# An antibody Fv against TonB: side chains at the interface

A phenylalanine stands out from a strand of the target, the energy transducer TonB from Cytophagales, where both chains of an antibody Fv meet it. The site also takes in neighbouring strands, a helix and the target's N-terminal tail. All structures and binding effects here, however plausible, are computed predictions rather than measurements.

Target sequence: MHVEVMPEFAGGINALRQYMQRNLRYPKQALTNAVSGKVFVSFTVQADGSISDVQVMKGLGYGTDEEATRVVSSMPAWTPGRQNSRPVAVRYTLPITFQYQ

Starting Fv: VH: EVQLVESGGGLVQPGGSLRLSCAASGFTFSGPLAHWVRQAPGKGLEWVASIWIVMDVTSYADSVKGRFTISADTSKNTAYLQMNSLRAEDTAVYYCARNGFYVEKDDEPIDLGMAYWGQGTLVTVSS VL: DIQMTQSPSSLSASVGDRVTITCRASQSIGNYLAWYQQKPGKAPKLLIYSASKLESGVPSRFSGSRSGTDFTLTISSLQPEDFATYYCQQSNPEGIATFGQGTKVEIK

Predicted starting complex, target first:
């Protein structure tokens, strides 16, 4: 069953990117070891917009997996996806970038 | 119903450039992952590039790194492949493809199979 | 870099036969593997995702299984419309999507 309308972070793509900039922390272990890369996190946007079942599909370790999980689990409710004009639960995946400066 | 339509293929000389487009309809193309996959005449499928559209995270096959750029315009429900410095070995039918995105409450986080494909557009690179 | 080694490269079979195609990953990829069918002049069609899950609208005679890094596509009773080329594909979360070389299934 395909989804007619994908779920969205409230305020859209720019708001989601801004949320990540404000809320993502670089773990000390990752910083000390100069770890950079992307953590791929999947989660369910429920029919009521709540976030659940957060899982790391591919991580970097050094605390980055736990931080990516925290940030995603802490997101405010999304606008849910829709099928046949009804809200539906949709599985969503986000890459979370950790870039050592 | 979901449809993907590729365009922009054609005949080009080595060293030339082309830009392929993949227009999506039937839902927003702002779904998480889009791909380009090519198939040389009589050969198998070769993955070319992918984009995680929302966070603009890209991946490329080694054979095209530095020459090809994948991008997306969510306002047009369209993904693109900019191909520069084309070589004869880039001759192929280029397909766009997209992953499925319905949630199952099973144990497996999944949906990375390419559920939707376009019809392909032919790129011929010859001198 | 992960390679997908598919075997056999071709096979001949009759309608009603049980057909088995295998694919081996050079490294562990969990269940991140998909199977596709392609007929001449057509785009590939997704059959199996997540190693063993049947895509919507695909006949139940198709099944997939995994043992470690070895993956199997089985067609329990080959039908005339199943003569095609089959590909396995690593469906990596990073978006990397390496394909096997393909297996051509021909009518005997």
């Amino acid at each position: 069953m395909h989804v007619e309308v994908m779920p969205e972070f409230a305020g859209g793509i720019n708001a989601l990117r801004q949320y990540m900039q404000r809320n993502l922390r670089y773990p000390k272990q990752a910083l000390t070891n100069a770890v950079s890369g992307k953590v791929f996190v999947s989660f369910t946007v429920q029919a009521d917009g709540s976030i659940s079942d957060v899982q790391v599909m591919k991580g970097l370790g050094y605390g980055t997996d736990e931080e990516a999980t925290r940030v995603v689990s802490s997101m405010p409710a999304w606008t849910p996806g829709r099928q046949n004009s009804r809200p539906v639960a949709v599985r969503y995946t986000l890459p979370i970038t950790f870039q050592y400066q | 119903e979901v449809q993907l339509v590729e365009s922009g293929g054609g005949l080009v000389q080595p060293g030339g450039s082309l830009r392929l487009s993949c227009a999506a309809s039937g839902f927003t193309f702002s779904g998480p992952l889009a791909h380009w996959v090519r198939q040389a005449p009589g050969k198998g499928l070769e993955w070319v590039a992918s984009i995680w559209i929302v966070m603009d995270v890209t991946s490329y096959a080694d054979s095209v790194k530095g020459r090809f750029t994948i991008s997306a315009d969510t306002s047009k429900n369209t993904a693109y492949l900019q191909m520069n410095s084309l070589r004869a070995e880039d001759t192929a039918v280029y397909y766009c493809a997209r992953n499925g995105f319905y949630v199952e409450k099973d144990d497996e986080p999944i949906d990375l199979g390419m559920a939707y494909w376009g019809q392909g557009t032919l790129v011929t690179v010859s001198s | 870099d992960i390679q997908m080694t598919q075997s056999p490269s071709s096979l001949s079979a009759s309608v009603g036969d049980r057909v088995t195609i295998t694919c081996r990953a050079s490294q562990s990829i969990g269940n991140y593997l998909a199977w596709y069918q392609q007929k001449p002049g057509k785009a590939p069609k997704l059959l199996i995702y997540s190693a063993s899950k049947l895509e919507s609208g695909v006949p139940s005679r198709f099944s997939g299984s995994r043992s470690g890094t070895d993956f199997t596509l089985t067609i329990s009773s080959l039908q005339p419309e199943d003569f095609a080329t089959y590909y396995c594909q690593q469906s990596n979360p990073e978006g990397i999507a390496t394909f096997g070389q393909g297996t051509k299934v021909e009518i005997k």

Numbering runs sequentially along each chain, not by an antibody scheme, and residues marked heavy or light belong to the binder. Each design is made from the baseline, the best design so far, and compared with it.

## Heavy-chain loops across the tail and strands

The first design has tyrosine in place of heavy Thr28, glutamate in place of heavy Leu112 and leucine in place of heavy Tyr116. On the target, the threonine grazes Glu4 and Met6, the original leucine rests on Met57, and the original tyrosine lies against His2. Our model estimates that the substitutions diminish binding. The new tyrosine only brushes target Glu4 and Glu8, and the other two positions lose steady contact. Lost packing is a likely cause, though no single substitution can be blamed.

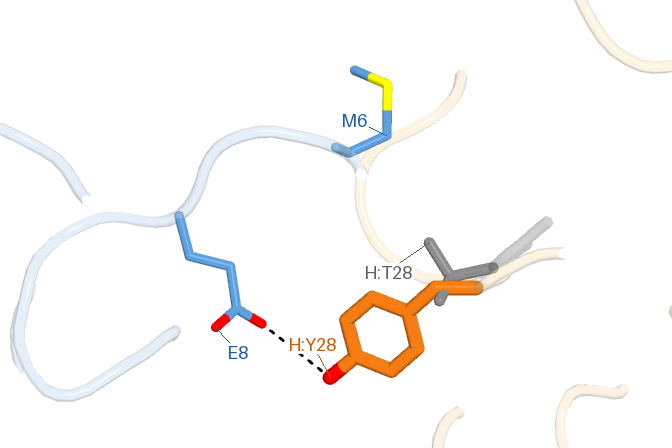
Tyrosine in place of heavy Thr28, with the old side chain gray, the new one orange, and target Met6 and Glu8 blue. Dashes in these pictures mark polar contacts in a single prediction; the text follows the consensus of the predictions, so the two can differ.

Aspartate goes in place of heavy Pro109, a CDR-H3 residue with no steady target contact. This design is predicted to bind much like the baseline. The aspartate finds no partner either. Heavy Glu108 comes near the like charge of target Asp53, and heavy Met55 leaves target Arg17, apparently at little net cost.

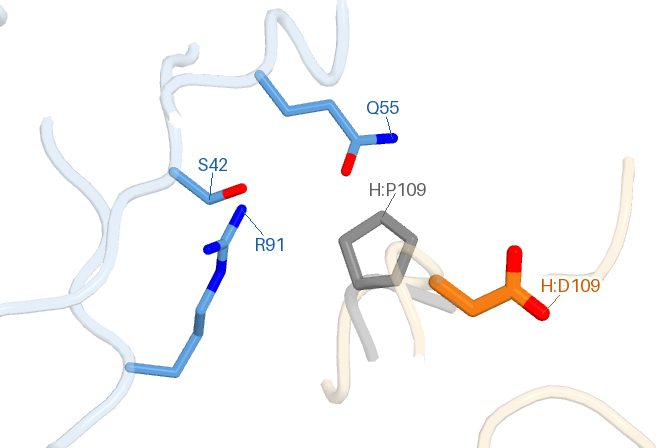
Aspartate in place of heavy Pro109, with target Ser42, Gln55 and Arg91.

In CDR-H2, tyrosine goes in place of heavy Trp52, which covers target Phe40, Thr93 and Pro95. Under this substitution, predicted affinity goes up, and the design becomes the baseline. Tyrosine covers the same residues, while heavy Val103 gains contact with target Gln83. The smaller ring may fit this largely nonpolar patch more comfortably while still offering an aromatic face and a polar group.

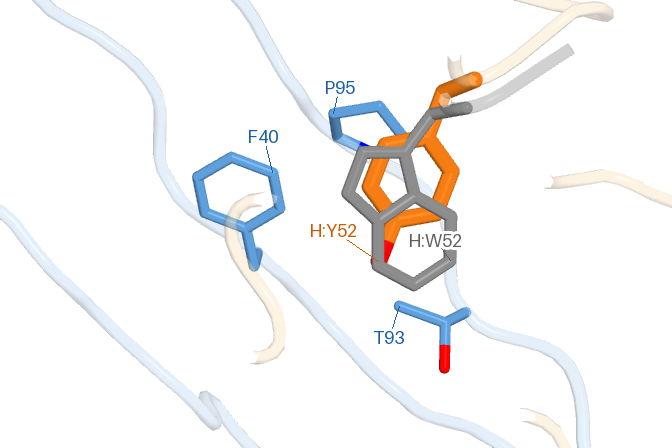
Tyrosine in place of heavy Trp52, with target Phe40, Thr93 and Pro95.

Lysine goes in place of heavy Pro32, a CDR-H1 residue that lightly touches target Met6 and Thr93. The computed verdict is detrimental. Lysine only grazes Met6, and although heavy Phe101 gains contact with target Val3, heavy Thr28 and Val103 lose target Val5 and Gln83 respectively. Proline's rigidity may support the loop's shape, and a long, charged side chain seems a poor neighbour for methionine.

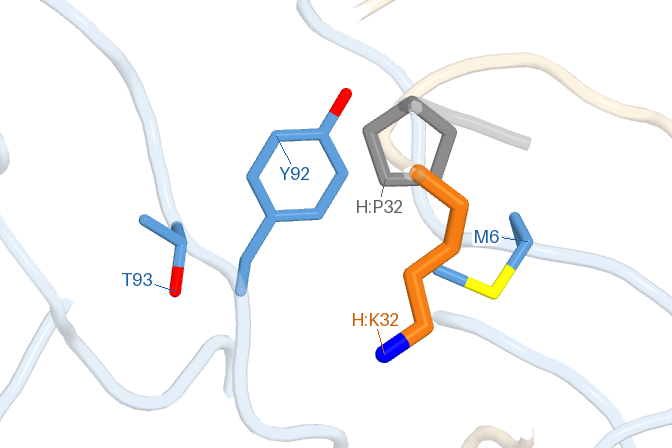
Lysine in place of heavy Pro32, with target Met6, Tyr92 and Thr93.

Valine goes in place of heavy Asp111, which has no lasting contact with the target. Against the baseline, modelled binding is about equivalent. Valine just reaches target Met57 and heavy Pro109 settles on target Gln55, while contacts with target Val5 and Gln83 disappear. These small gains and losses may cancel.

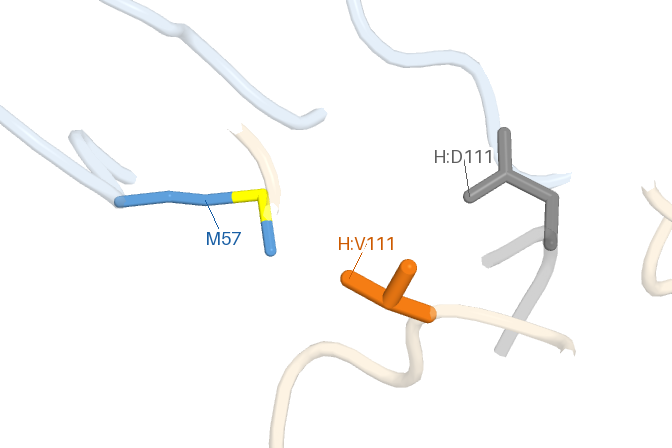
Valine in place of heavy Asp111 near target Met57, with the old binder laid onto the new pose.

Asparagine goes in place of heavy Tyr102, whose ring lies against target Met1. Our model estimates that this leaves binding essentially unchanged. The shorter side chain hardly reaches Met1, suggesting that ring packing at the very tip of the tail contributes little.

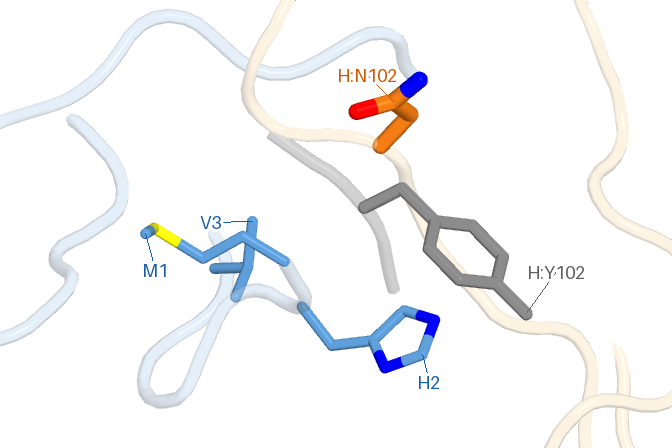
Asparagine in place of heavy Tyr102, with target Met1, His2 and Val3.

## The target's Phe40 patch and N-terminal tail

Leucine goes in place of heavy Tyr52, which sits on target Phe40, Thr93 and Pro95. This design is predicted to bind far more loosely. It yields no reliable pose, so its contacts cannot be described. A branched aliphatic side chain probably cannot replace the broad, flat surface of a ring.

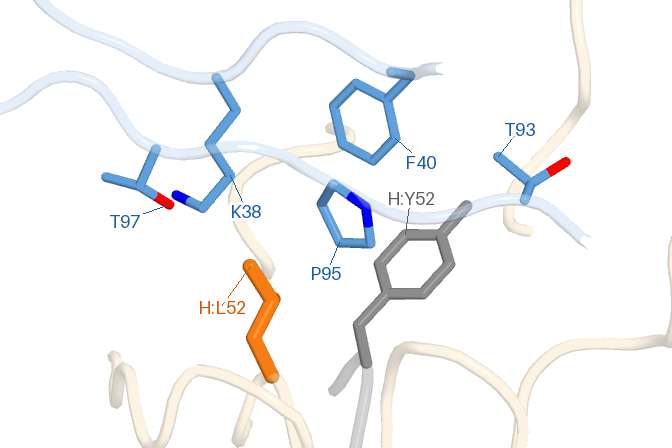
Leucine in place of heavy Tyr52, with target Lys38, Phe40, Thr93, Pro95 and Thr97.

Glutamine goes in place of heavy Tyr116, which both leans on target His2 and hydrogen-bonds to it. Under this substitution, expected affinity holds roughly steady. Glutamine keeps the packing without the hydrogen bond, and a backbone bond between heavy Phe101 and target Val3 also goes. Neither the ring nor its bond to His2 appears essential.

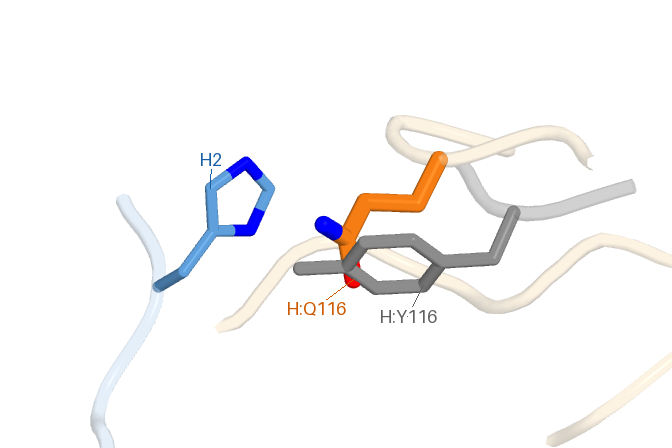
Glutamine in place of heavy Tyr116, with target His2.

Valine goes in place of heavy Tyr52, again changing the residue over target Phe40, Thr93 and Pro95. The predicted verdict is strongly detrimental. As with leucine, the model cannot place the binder with confidence. Valine is shorter still, which supports the inference that hydrophobicity alone does not satisfy this patch.

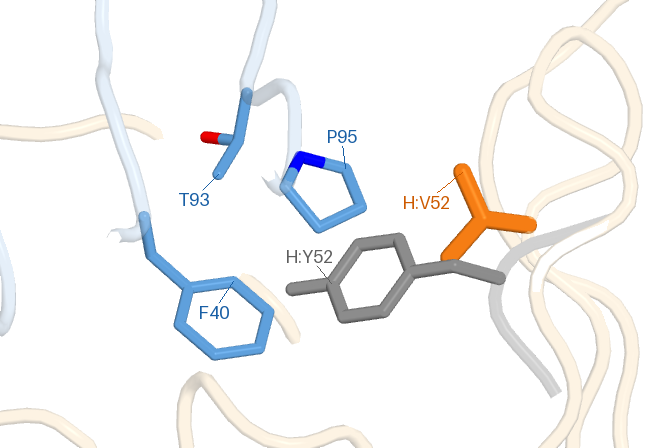
Valine in place of heavy Tyr52, with target Phe40, Thr93 and Pro95.

Glutamine goes in place of heavy Phe101, which rests on target Met6 and pairs backbone to backbone with target Val3. Against the baseline, predicted binding is stronger, and the substitution is carried forward. Glutamine lies against both residues and hydrogen-bonds to the backbone of Val3. Heavy Thr28 and Tyr102 gain bonds to the backbones of target Glu4 and Arg91 respectively, although heavy Tyr116 stops packing against target His2. A flexible amide probably suits a tail that offers backbone polar groups alongside nonpolar side chains.

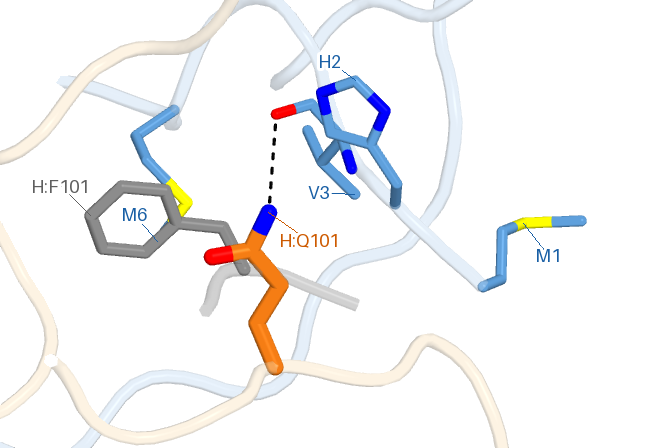
Glutamine in place of heavy Phe101, with target Met1, His2, Val3 and Met6.

The next design has alanine in place of heavy Gly26, histidine in place of heavy Phe27 and isoleucine in place of heavy Pro109. The glycine's backbone hydrogen-bonds to target His2, the phenylalanine presses against that same residue, and the proline contacts target Gln55 and Met57. Our model estimates that the combination diminishes binding. Neither new CDR-H1 residue keeps steady contact, heavy Val2 also leaves His2, and the isoleucine merely skims target Arg91. A looser hold on the tail or the strands could be responsible, but the effects cannot be separated.

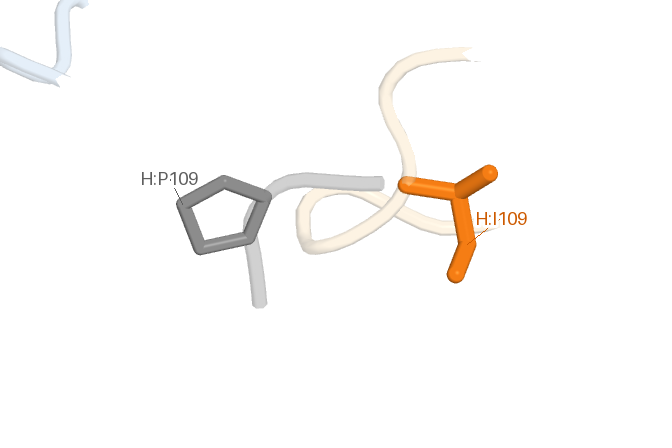
Isoleucine in place of heavy Pro109, with the old binder laid onto the new pose and no target residue close enough to draw.

Phenylalanine goes in place of heavy Tyr52, removing the hydroxyl from the ring on target Phe40, Thr93 and Pro95. This design is expected to bind much more loosely. The ring keeps the same partners, while heavy Phe27 loses target His2 and heavy Thr28 loses a bond to target Glu4 and its packing with target Met6. The local contacts do not explain so large a drop. A polar group on the ring, which tyrosine and tryptophan both have, may matter, although no target hydrogen bond to it is seen.

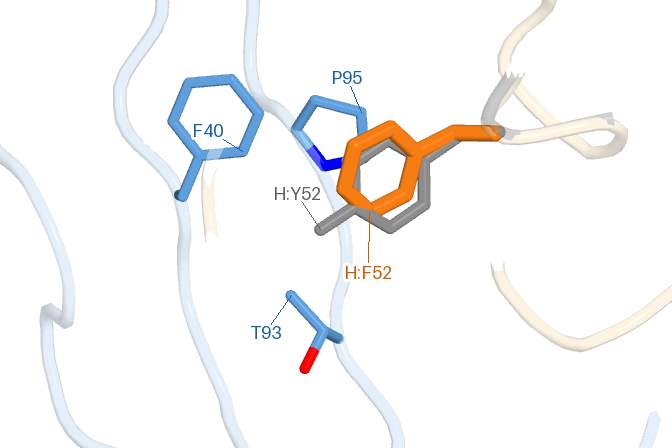
Phenylalanine in place of heavy Tyr52, with target Phe40, Thr93 and Pro95.

## The target's helix and the strands facing the CDR3 loops

Valine goes in place of heavy Met55, which reaches target Leu16 on the helix and Leu94 and Pro95 on a strand. Under this substitution, modelled affinity goes down. Valine retains only Pro95, and the backbone of heavy Val54 loses its hydrogen bond to target Arg17. Methionine's length and flexibility probably let it span a hydrophobic gap that valine cannot.

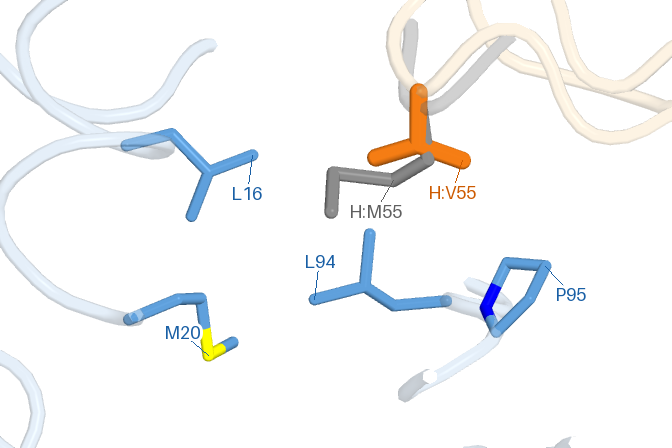
Valine in place of heavy Met55, with target Leu16, Met20, Leu94 and Pro95.

Another design has valine in place of heavy Ile53, isoleucine in place of heavy Val103 and tyrosine in place of heavy Glu104. Of the old residues, only Val103 makes steady contact, with target Met1, Ala89 and Val90. The computed verdict is beneficial, and all three substitutions enter the baseline.

The backbone of heavy Val53 now hydrogen-bonds to target Arg17. Heavy Ile103 nestles against target Met1, Gln83 and Val88 and pairs with the Met1 backbone. Heavy Tyr104 spreads over target Thr44, Ala89, Val90 and Arg91 and pairs with the Ala89 backbone. CDR-H1 gives up some contacts with the tail. Larger, uncharged side chains may help seat CDR-H3 between tail and strand, but no substitution can be credited alone.

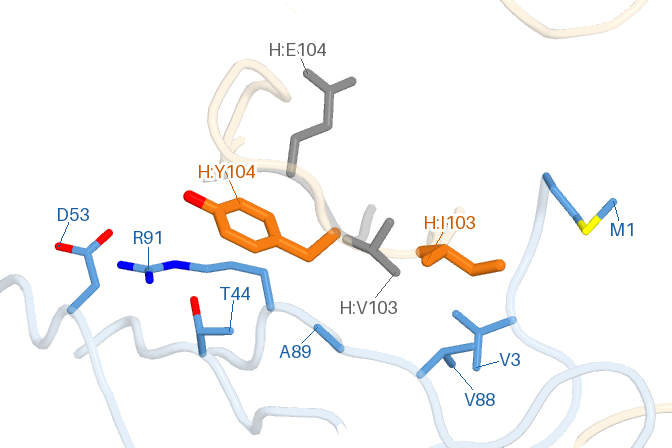
Isoleucine in place of heavy Val103 and tyrosine in place of heavy Glu104, with target residues including Met1, Thr44, Val88, Ala89 and Arg91.

Serine goes in place of heavy Asp106, which has no regular partner on the target. Against the baseline, predicted binding is about equivalent. Serine also stays unengaged, so the charge here probably matters little. Heavy Tyr116 loses its hydrogen bond to target His2, again without evident cost.

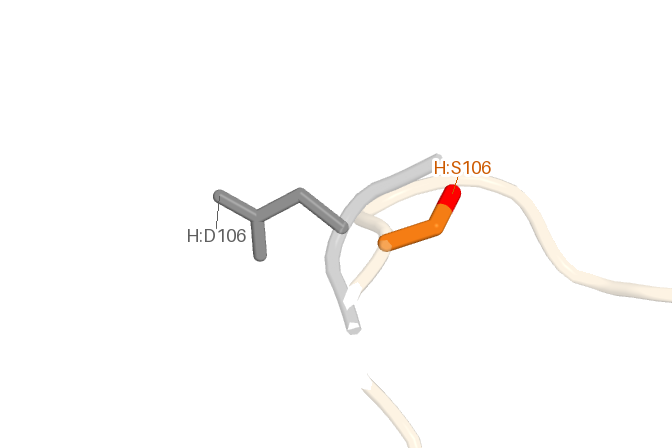
Serine in place of heavy Asp106, with no target residue near enough to draw.

In CDR-L3, valine goes in place of light Glu94, which lies against target Phe40 and Lys58 and forms a salt bridge with the lysine. Our model estimates that this greatly diminishes binding. Valine still touches both residues but cannot pair with the charge, and heavy Pro32, Val57 and Gln101 lose packing with target Met6, Phe40 and Val3 respectively. The salt bridge is the likely difference, and it may help orient the whole Fv.

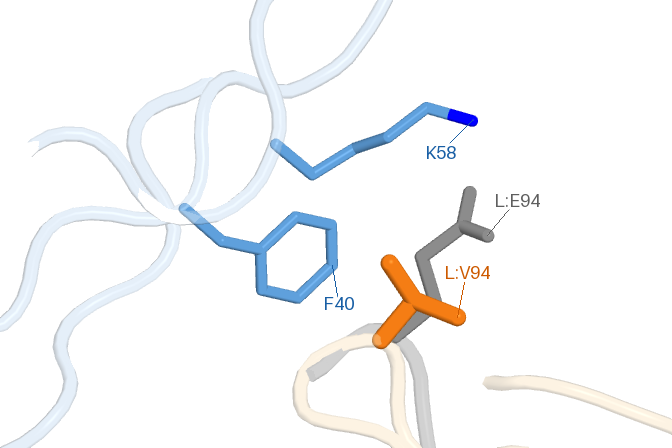
Valine in place of light Glu94, with target Phe40 and Lys58.

Isoleucine goes in place of heavy Asp111, which still lacks steady target contact. This design is predicted to bind about as tightly as the baseline. Isoleucine rests on target Met57, while light Pro93 loses contact with target Phe40. As with valine at this position, extra nonpolar surface near Met57 seems to bring no net benefit.

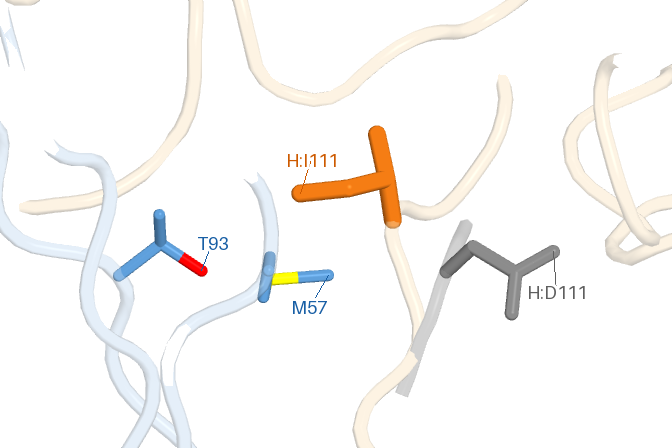
Isoleucine in place of heavy Asp111, with target Met57 and Thr93.

## The whole interface

The best design carries heavy Tyr52, Val53, Gln101, Ile103 and Tyr104, with the light chain unchanged. It is predicted to bind far better than the starting Fv, and its interface is modelled with confidence.

Final Fv: VH: EVQLVESGGGLVQPGGSLRLSCAASGFTFSGPLAHWVRQAPGKGLEWVASIYVVMDVTSYADSVKGRFTISADTSKNTAYLQMNSLRAEDTAVYYCARNGQYIYKDDEPIDLGMAYWGQGTLVTVSS VL: DIQMTQSPSSLSASVGDRVTITCRASQSIGNYLAWYQQKPGKAPKLLIYSASKLESGVPSRFSGSRSGTDFTLTISSLQPEDFATYYCQQSNPEGIATFGQGTKVEIK

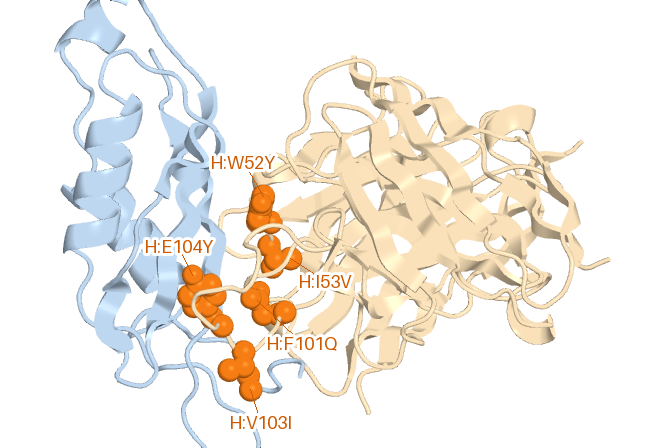
The final complex, with the target pale blue, the binder pale orange and the side chains that differ from the start as orange spheres.

The predictions favor tyrosine at heavy position 52 over target Phe40, Thr93 and Pro95, with tryptophan a weaker option. They also favor an acidic side chain at light position 94 opposite target Lys58, and a long, flexible hydrophobic one at heavy position 55 between target Leu16 and Leu94. In CDR-H3, they prefer glutamine at heavy position 101 beside the tail's backbone. Isoleucine and tyrosine at heavy positions 103 and 104 add packing and backbone pairing, though they are supported only as a set with heavy Val53.

The substitutions to avoid most, by predicted binding, are leucine, valine or phenylalanine at heavy position 52 and valine at light position 94. The predictions also disfavor shortening heavy Met55 to valine, putting lysine in place of heavy Pro32, and combined changes that strip contacts from target His2 and Met57. The single substitutions tried at heavy positions 102, 106, 109, 111 and 116 make little predicted difference, so these look like the places with most freedom.